# Tuning a nanobody against ecarpholin S

Our target was ecarpholin S, a basic phospholipase A2 homolog from the viper Echis carinatus: SVVELGKMIIQETGKSPFPSYTSYGCFCGGGERGPPLDATDRCCLAHSCCYDTLPDCSPKTDRYKYKRENGEIICENSTSCKKRICECDKAVAVCLRKNLNTYNKKYTYYPNFWCKGDIEKC

Our starting binder was this nanobody: ELQLVESGGGLVQAGGSLTVSCAASGRTSGIVSMGWSRQAPGKERELVAGIKSNGSTIYADSVKGRFTISRDNAKNTLYLQMNSLKPEDTAMYYCAAQRVFFGNIFSPELIDYWGQGTQVTVSG

The site in question had two parts. Toward the target's N-terminus lay a helix bearing Val2, Val3, Gly6 and Lys7, followed by loop residues including Phe18, Thr22 and Ser23. Toward its C-terminus, the rings of Tyr107, Tyr109, Tyr110, Pro111, Phe113 and Trp114 were flanked by Lys105, Lys106 and Lys116.

The structures and outcomes we will discuss were computed from a model, so they are plausible predictions that no measurement has verified. Numbering runs sequentially along each chain, without an antibody scheme. Each round began from the best design so far, which I call the template. The first template, our starting nanobody, could not be placed reliably on the target.

## Round 1: K52F and P108V

Binder Lys52 in CDR2 became an aromatic phenylalanine, and Pro108 in CDR3 became a less constrained valine. Neither original residue had contacts we could trust. With both mutations in place, predicted binding fell. The pose remained uncertain, leaving no structural explanation, and the template stayed.

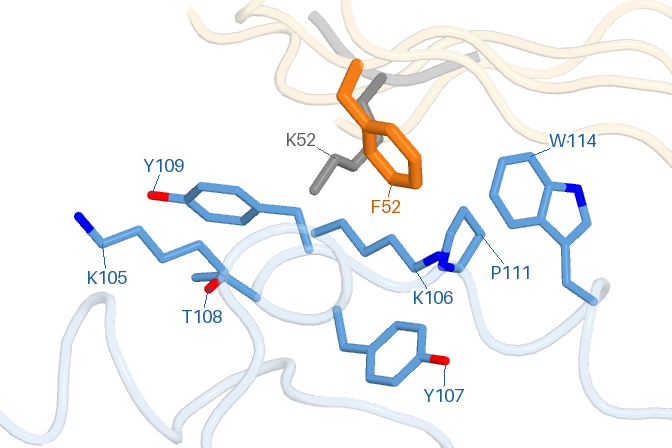
K52F, with the old side chain in gray, the new one in orange, and target residues including Lys106, Tyr109 and Trp114 in blue. Throughout, dashed lines are the polar contacts of just the one model drawn; the text goes by what most predictions agree on, which may be fewer bonds.

## Round 2: N104V and F106M

In the binder's CDR3, polar Asn104 became valine and aromatic Phe106 became flexible methionine. Their original partners were likewise unknown. The model classified this mutant as affinity-reducing. It found no dependable pose, so we could not tell why or which mutation mattered. Neither was kept.

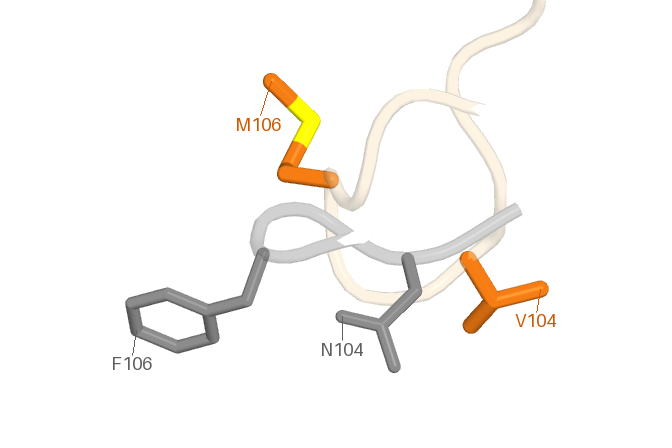
N104V and F106M, with the old binder laid onto the new pose and no target residue near enough to draw.

## Round 3: K52F

Here binder Lys52, still without assignable contacts, became phenylalanine on its own. The mutation was evaluated for its effect on binding, and the computed call was unfavorable. Trading this charge for a ring was therefore costly even without P108V, although the unresolved pose offered no reason. The starting design remained the template.

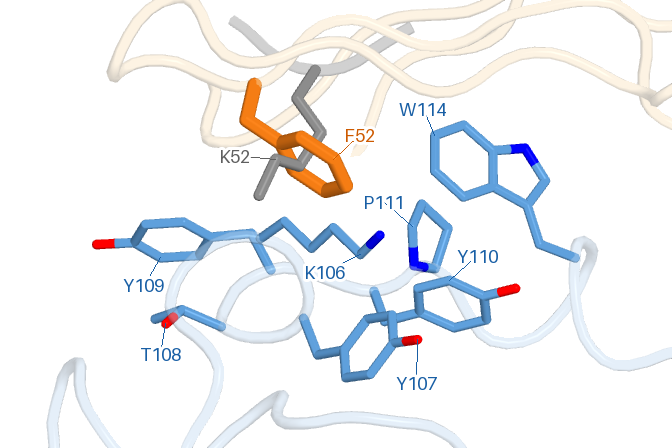
K52F, shown with target residues including Lys106, Tyr109, Tyr110 and Trp114.

## Round 4: Q98M

Binder Gln98, near the beginning of CDR3 and with no established partners, became methionine, which is similar in length but nonpolar. Predicted affinity showed an improvement over the template.

Now we had a credible complex, in which Met98 rested against target Tyr109 and Pro111. A pliable, hydrophobic side chain probably suited those rings better than an amide, which is costly to pull out of water. Q98M was carried forward.

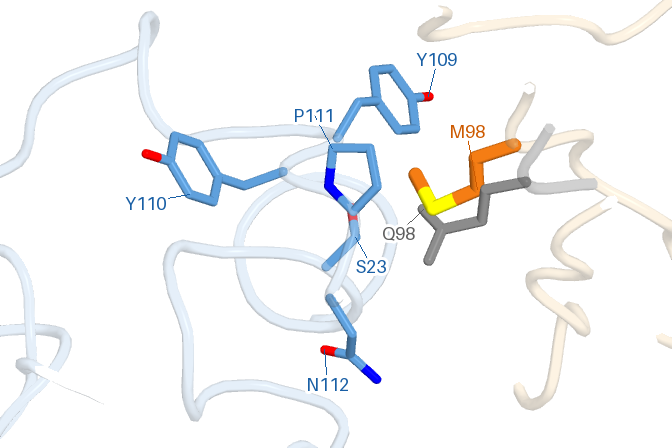
Q98M, shown with target Ser23, Tyr109, Tyr110, Pro111 and Asn112.

## Round 5: I105L

Binder Ile105 in CDR3 had no persistent contact with the target, and changing it to leucine simply moved a branch along the side chain. Introduced into the template, I105L produced no appreciable change in modelled binding. Leucine found no lasting partner either, which likely explained the indifference. Isoleucine stayed.

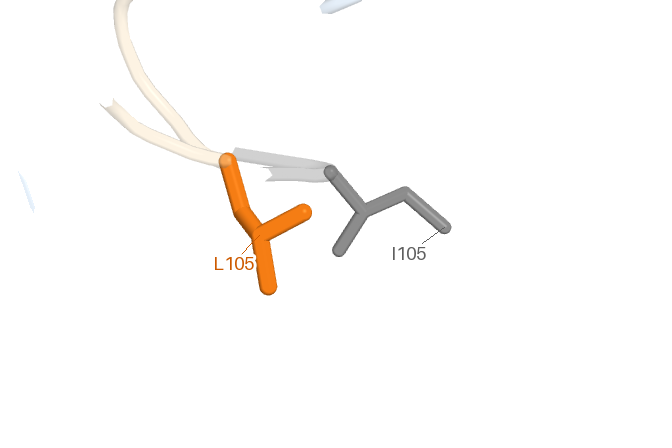
I105L, with no target residue within drawing range.

## Round 6: V32T and M98Q

Binder Val32 in CDR1, which leaned on target Tyr109, became threonine. Binder Met98, which touched that same tyrosine and Pro111, reverted to glutamine. With these mutations in place, predicted binding fell sharply.

The model could no longer settle on a pose. Both mutations had put polar groups where nonpolar ones met the tyrosine. Given round 4, losing methionine was a likely contributor, but threonine's share was not isolated. Both were discarded.

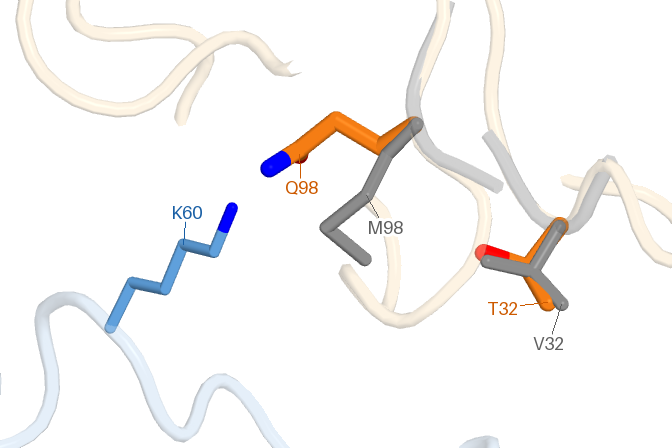
V32T and M98Q, with the old binder laid onto the new pose and target Lys60 drawn.

## Round 7: M34L and K52L

Two binder residues became leucine. Met34 in CDR1 had only grazed target Phe113 and Trp114. Lys52 had hydrogen-bonded to the backbone of target Lys105, Lys106 and Thr108, bonded to the Thr108 side chain, and lain against Trp114. The mutant was classified as roughly affinity-neutral in the prediction.

Leu34 just brushed target Trp114, while Leu52 exchanged the hydrogen bonds for packing against target Lys106, Tyr110 and Trp114. Binder Glu44 and Glu46 gained salt bridges to target Arg33 and Lys116, respectively, but binder Val100 and Leu110 lost touch with target Phe18 and Ser23. Gains and losses may have cancelled, and the template stood.

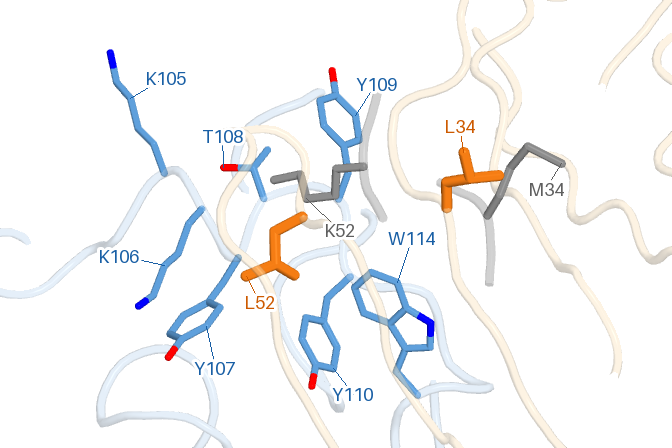
M34L and K52L, shown with target residues including Lys106, Thr108, Tyr110 and Trp114.

## Round 8: S33I and L110Q

Binder Ser33 in CDR1, which hydrogen-bonded to the backbone of target Tyr109 and nestled against Pro111 and Trp114, became isoleucine. Binder Leu110 in CDR3, which touched target Ser23, became glutamine. When the pair was evaluated for binding, the predicted call was unfavorable.

No trustworthy pose survived. Isoleucine removed a hydrogen-bonding hydroxyl and may have crowded the rings, while glutamine may have weakened packing. Either could have been responsible, and neither was retained.

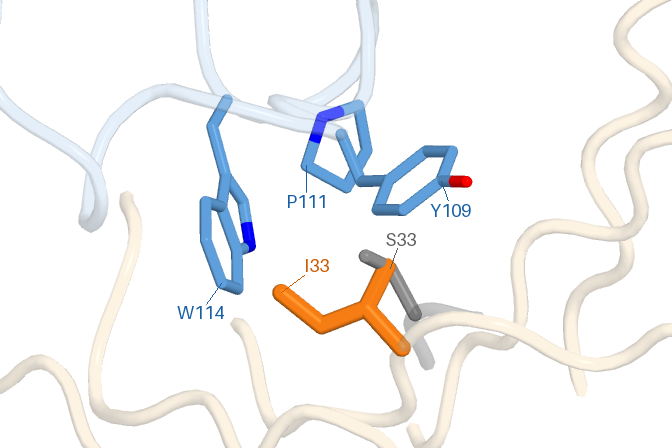
S33I, shown with target Tyr109, Pro111 and Trp114.

## Round 9: K52D and F102S

Binder Lys52, with its hydrogen bonds to target Lys105, Lys106 and Thr108, became aspartate, reversing its charge. Binder Phe102 in CDR3, which lay against target Phe18, shrank to serine. Computed affinity showed a large improvement over the template.

Asp52 only skimmed target Lys106, Tyr109 and Trp114, and Ser102 still met Phe18. Elsewhere, binder Ser56 reached target Lys106, binder Phe106 reached target Val2, and binder Ile105 formed a backbone-to-backbone hydrogen bond with target Phe18. A negative charge plausibly suited the nearby target lysines, and a smaller residue at 102 may have let CDR3 resettle. This round could not divide the credit, and both mutations entered the template.

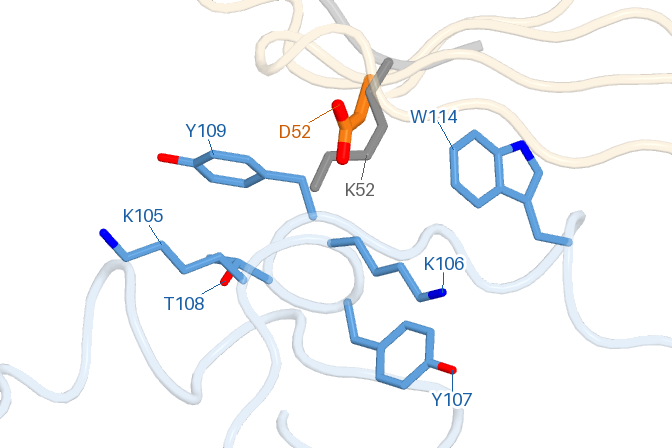
K52D, shown with target residues including Lys105, Lys106, Tyr109 and Trp114.

## Round 10: I58K and M98Q

Binder Ile58 in CDR2, which sat against target Trp114, became lysine, and binder Met98, still on target Tyr109 and Pro111, became glutamine. Introduced into the template, the pair produced a large loss in predicted binding.

The nanobody's placement became uncertain again, probably because hydrophobic contacts had given way to charged or polar groups. As in round 6, M98Q accompanied a steep drop, but lysine's own effect was unknown. The template was unchanged.

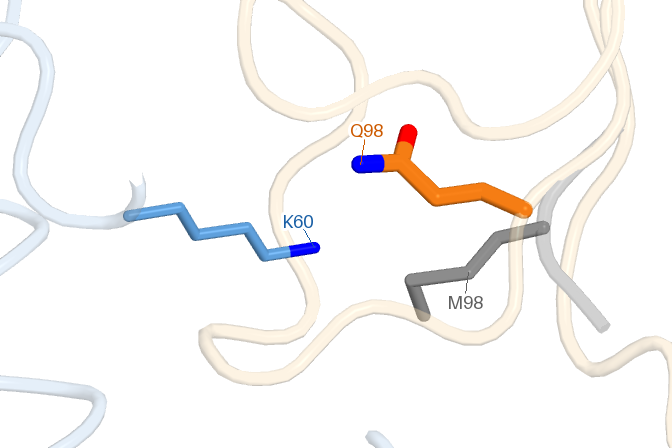
M98Q, with the old binder laid onto the new pose and target Lys60 drawn.

## Round 11: D52I and A96M

Binder Asp52, in light contact with target Lys106, Tyr109 and Trp114, became isoleucine. Binder Ala96, touching target Phe113 from the base of CDR3, grew to methionine. With these in place, expected binding fell.

Ile52 met target Lys106, Met96 met target Pro111 and Trp114, and the framework gained contacts with target Phe113 and Lys116. However, binder Ser33 lost its packing against Pro111 and Trp114, and binder Phe106 left target Pro17. Methionine may have displaced the serine, or the missing charge may have mattered. Both mutations were dropped.

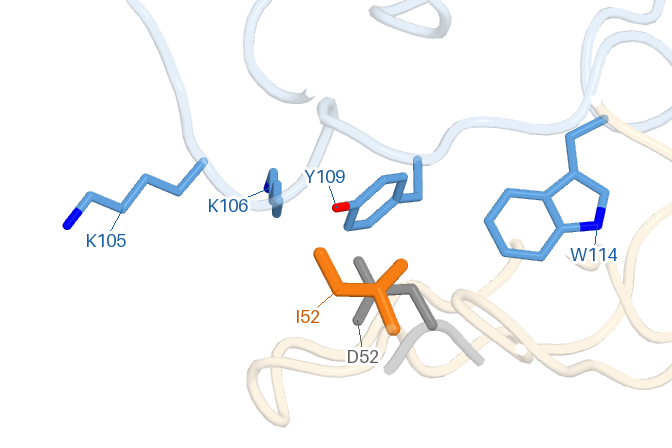
D52I, shown with target Lys105, Lys106, Tyr109 and Trp114.

## Round 12: I105P

Binder Ile105, whose backbone now bonded to that of target Phe18, became proline. The prediction classified this mutant as affinity-reducing.

The hydrogen bond persisted, and binder Phe106 and Ser107 gained contacts with target Ile10 and Val2, respectively. But binder Met98 lost target Tyr109. Proline's restricted backbone may have shifted CDR3 at the expense of that contact, and the template kept isoleucine.

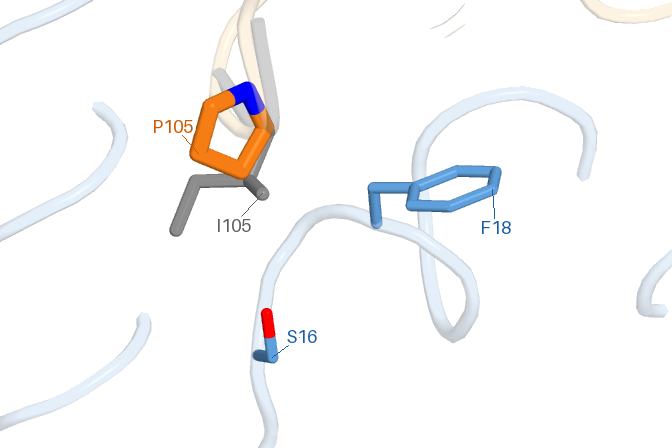
I105P, shown with target Ser16 and Phe18.

## Round 13: D52R

Binder Asp52, at the fringe of target Lys106, Tyr109 and Trp114, became a long, positive arginine. Evaluated for its effect on binding, D52R drew an unfavorable call from the model.

Arg52 hydrogen-bonded to the backbone of target Lys106 and pressed against that residue and Trp114. Binder Val100 gained target Tyr109, while binder Ser56 lost target Lys106. This single mutation suggested that, beside the target's lysines, charge mattered more than close contact. Aspartate stayed.

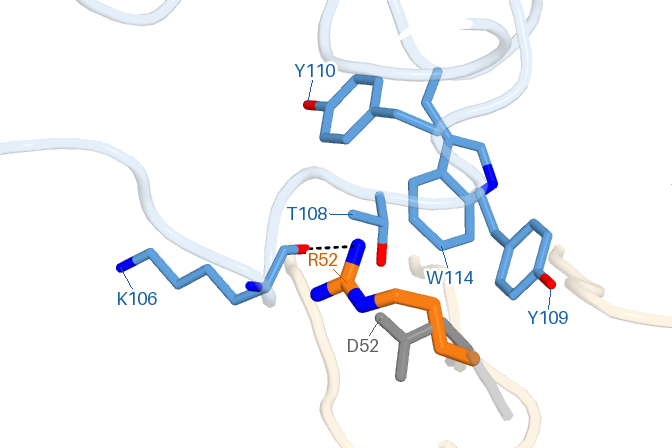
D52R, shown with target Lys106, Thr108, Tyr109, Tyr110 and Trp114.

## Round 14: S56Y and L110F

Binder Ser56 in CDR2, touching target Lys106, became tyrosine, and binder Leu110, touching target Ser23, became phenylalanine. Predicted affinity registered an improvement over the template.

Tyr56 lay against target Lys105 and Lys106, while Phe110 spanned target Phe18, Thr22 and Ser23. Binder Glu46 gained a salt bridge to target Lys116, although binder Phe106 lost target Pro17. The broader rings probably covered more surface, but neither was tested alone. Both were kept.

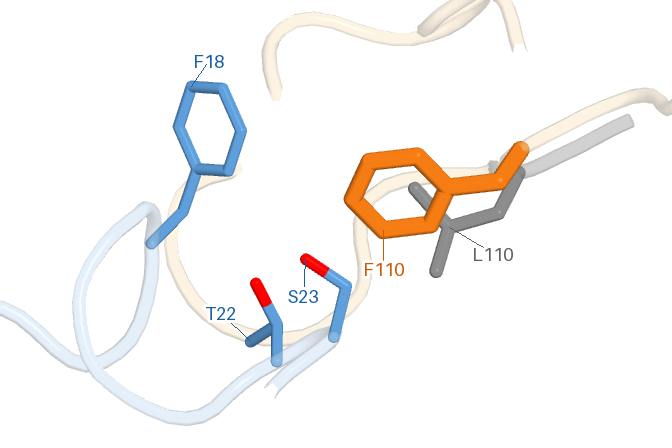
L110F, shown with target Phe18, Thr22 and Ser23.

## The design with K52D, S56Y, Q98M, F102S and L110F

Round 14 gave us the overall best design, with a confidently modelled interface and far better predicted binding than the start: ELQLVESGGGLVQAGGSLTVSCAASGRTSGIVSMGWSRQAPGKERELVAGIDSNGYTIYADSVKGRFTISRDNAKNTLYLQMNSLKPEDTAMYYCAAMRVFSGNIFSPEFIDYWGQGTQVTVSG

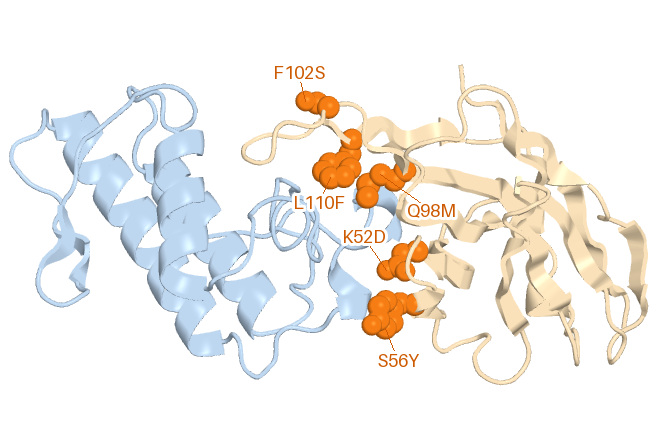
The whole final complex, with the target in pale blue, the binder in pale orange, and side chains that differ from the start as orange spheres.

So what did this target want? On its C-terminal rings, the predictions favored hydrophobic cover, most clearly binder Met98 against target Tyr109 and Pro111. Binder Val32 shared that tyrosine, binder Leu47 and Ile58 covered target Trp114, and the binder's own Trp114 met target Phe113. Small residues appeared to suit binder positions 33 and 96, with Ser33 supplying a hydrogen bond, though that evidence came from paired mutations.

Near the target's lysines, the predictions favored aspartate at binder position 52, accompanied by Tyr56 and the Glu46 salt bridge. On the N-terminal side, the favored design placed binder Phe106 on the helix and gathered binder Val100, Pro108, Phe110 and the Ile105 backbone around target Phe18, with a small serine at binder position 102.

The predictions argued against glutamine at binder position 98, arginine or phenylalanine at 52, and proline at 105. More tentatively, they discouraged polar replacements at 32, 58 and 110, and added bulk at 33 and 96.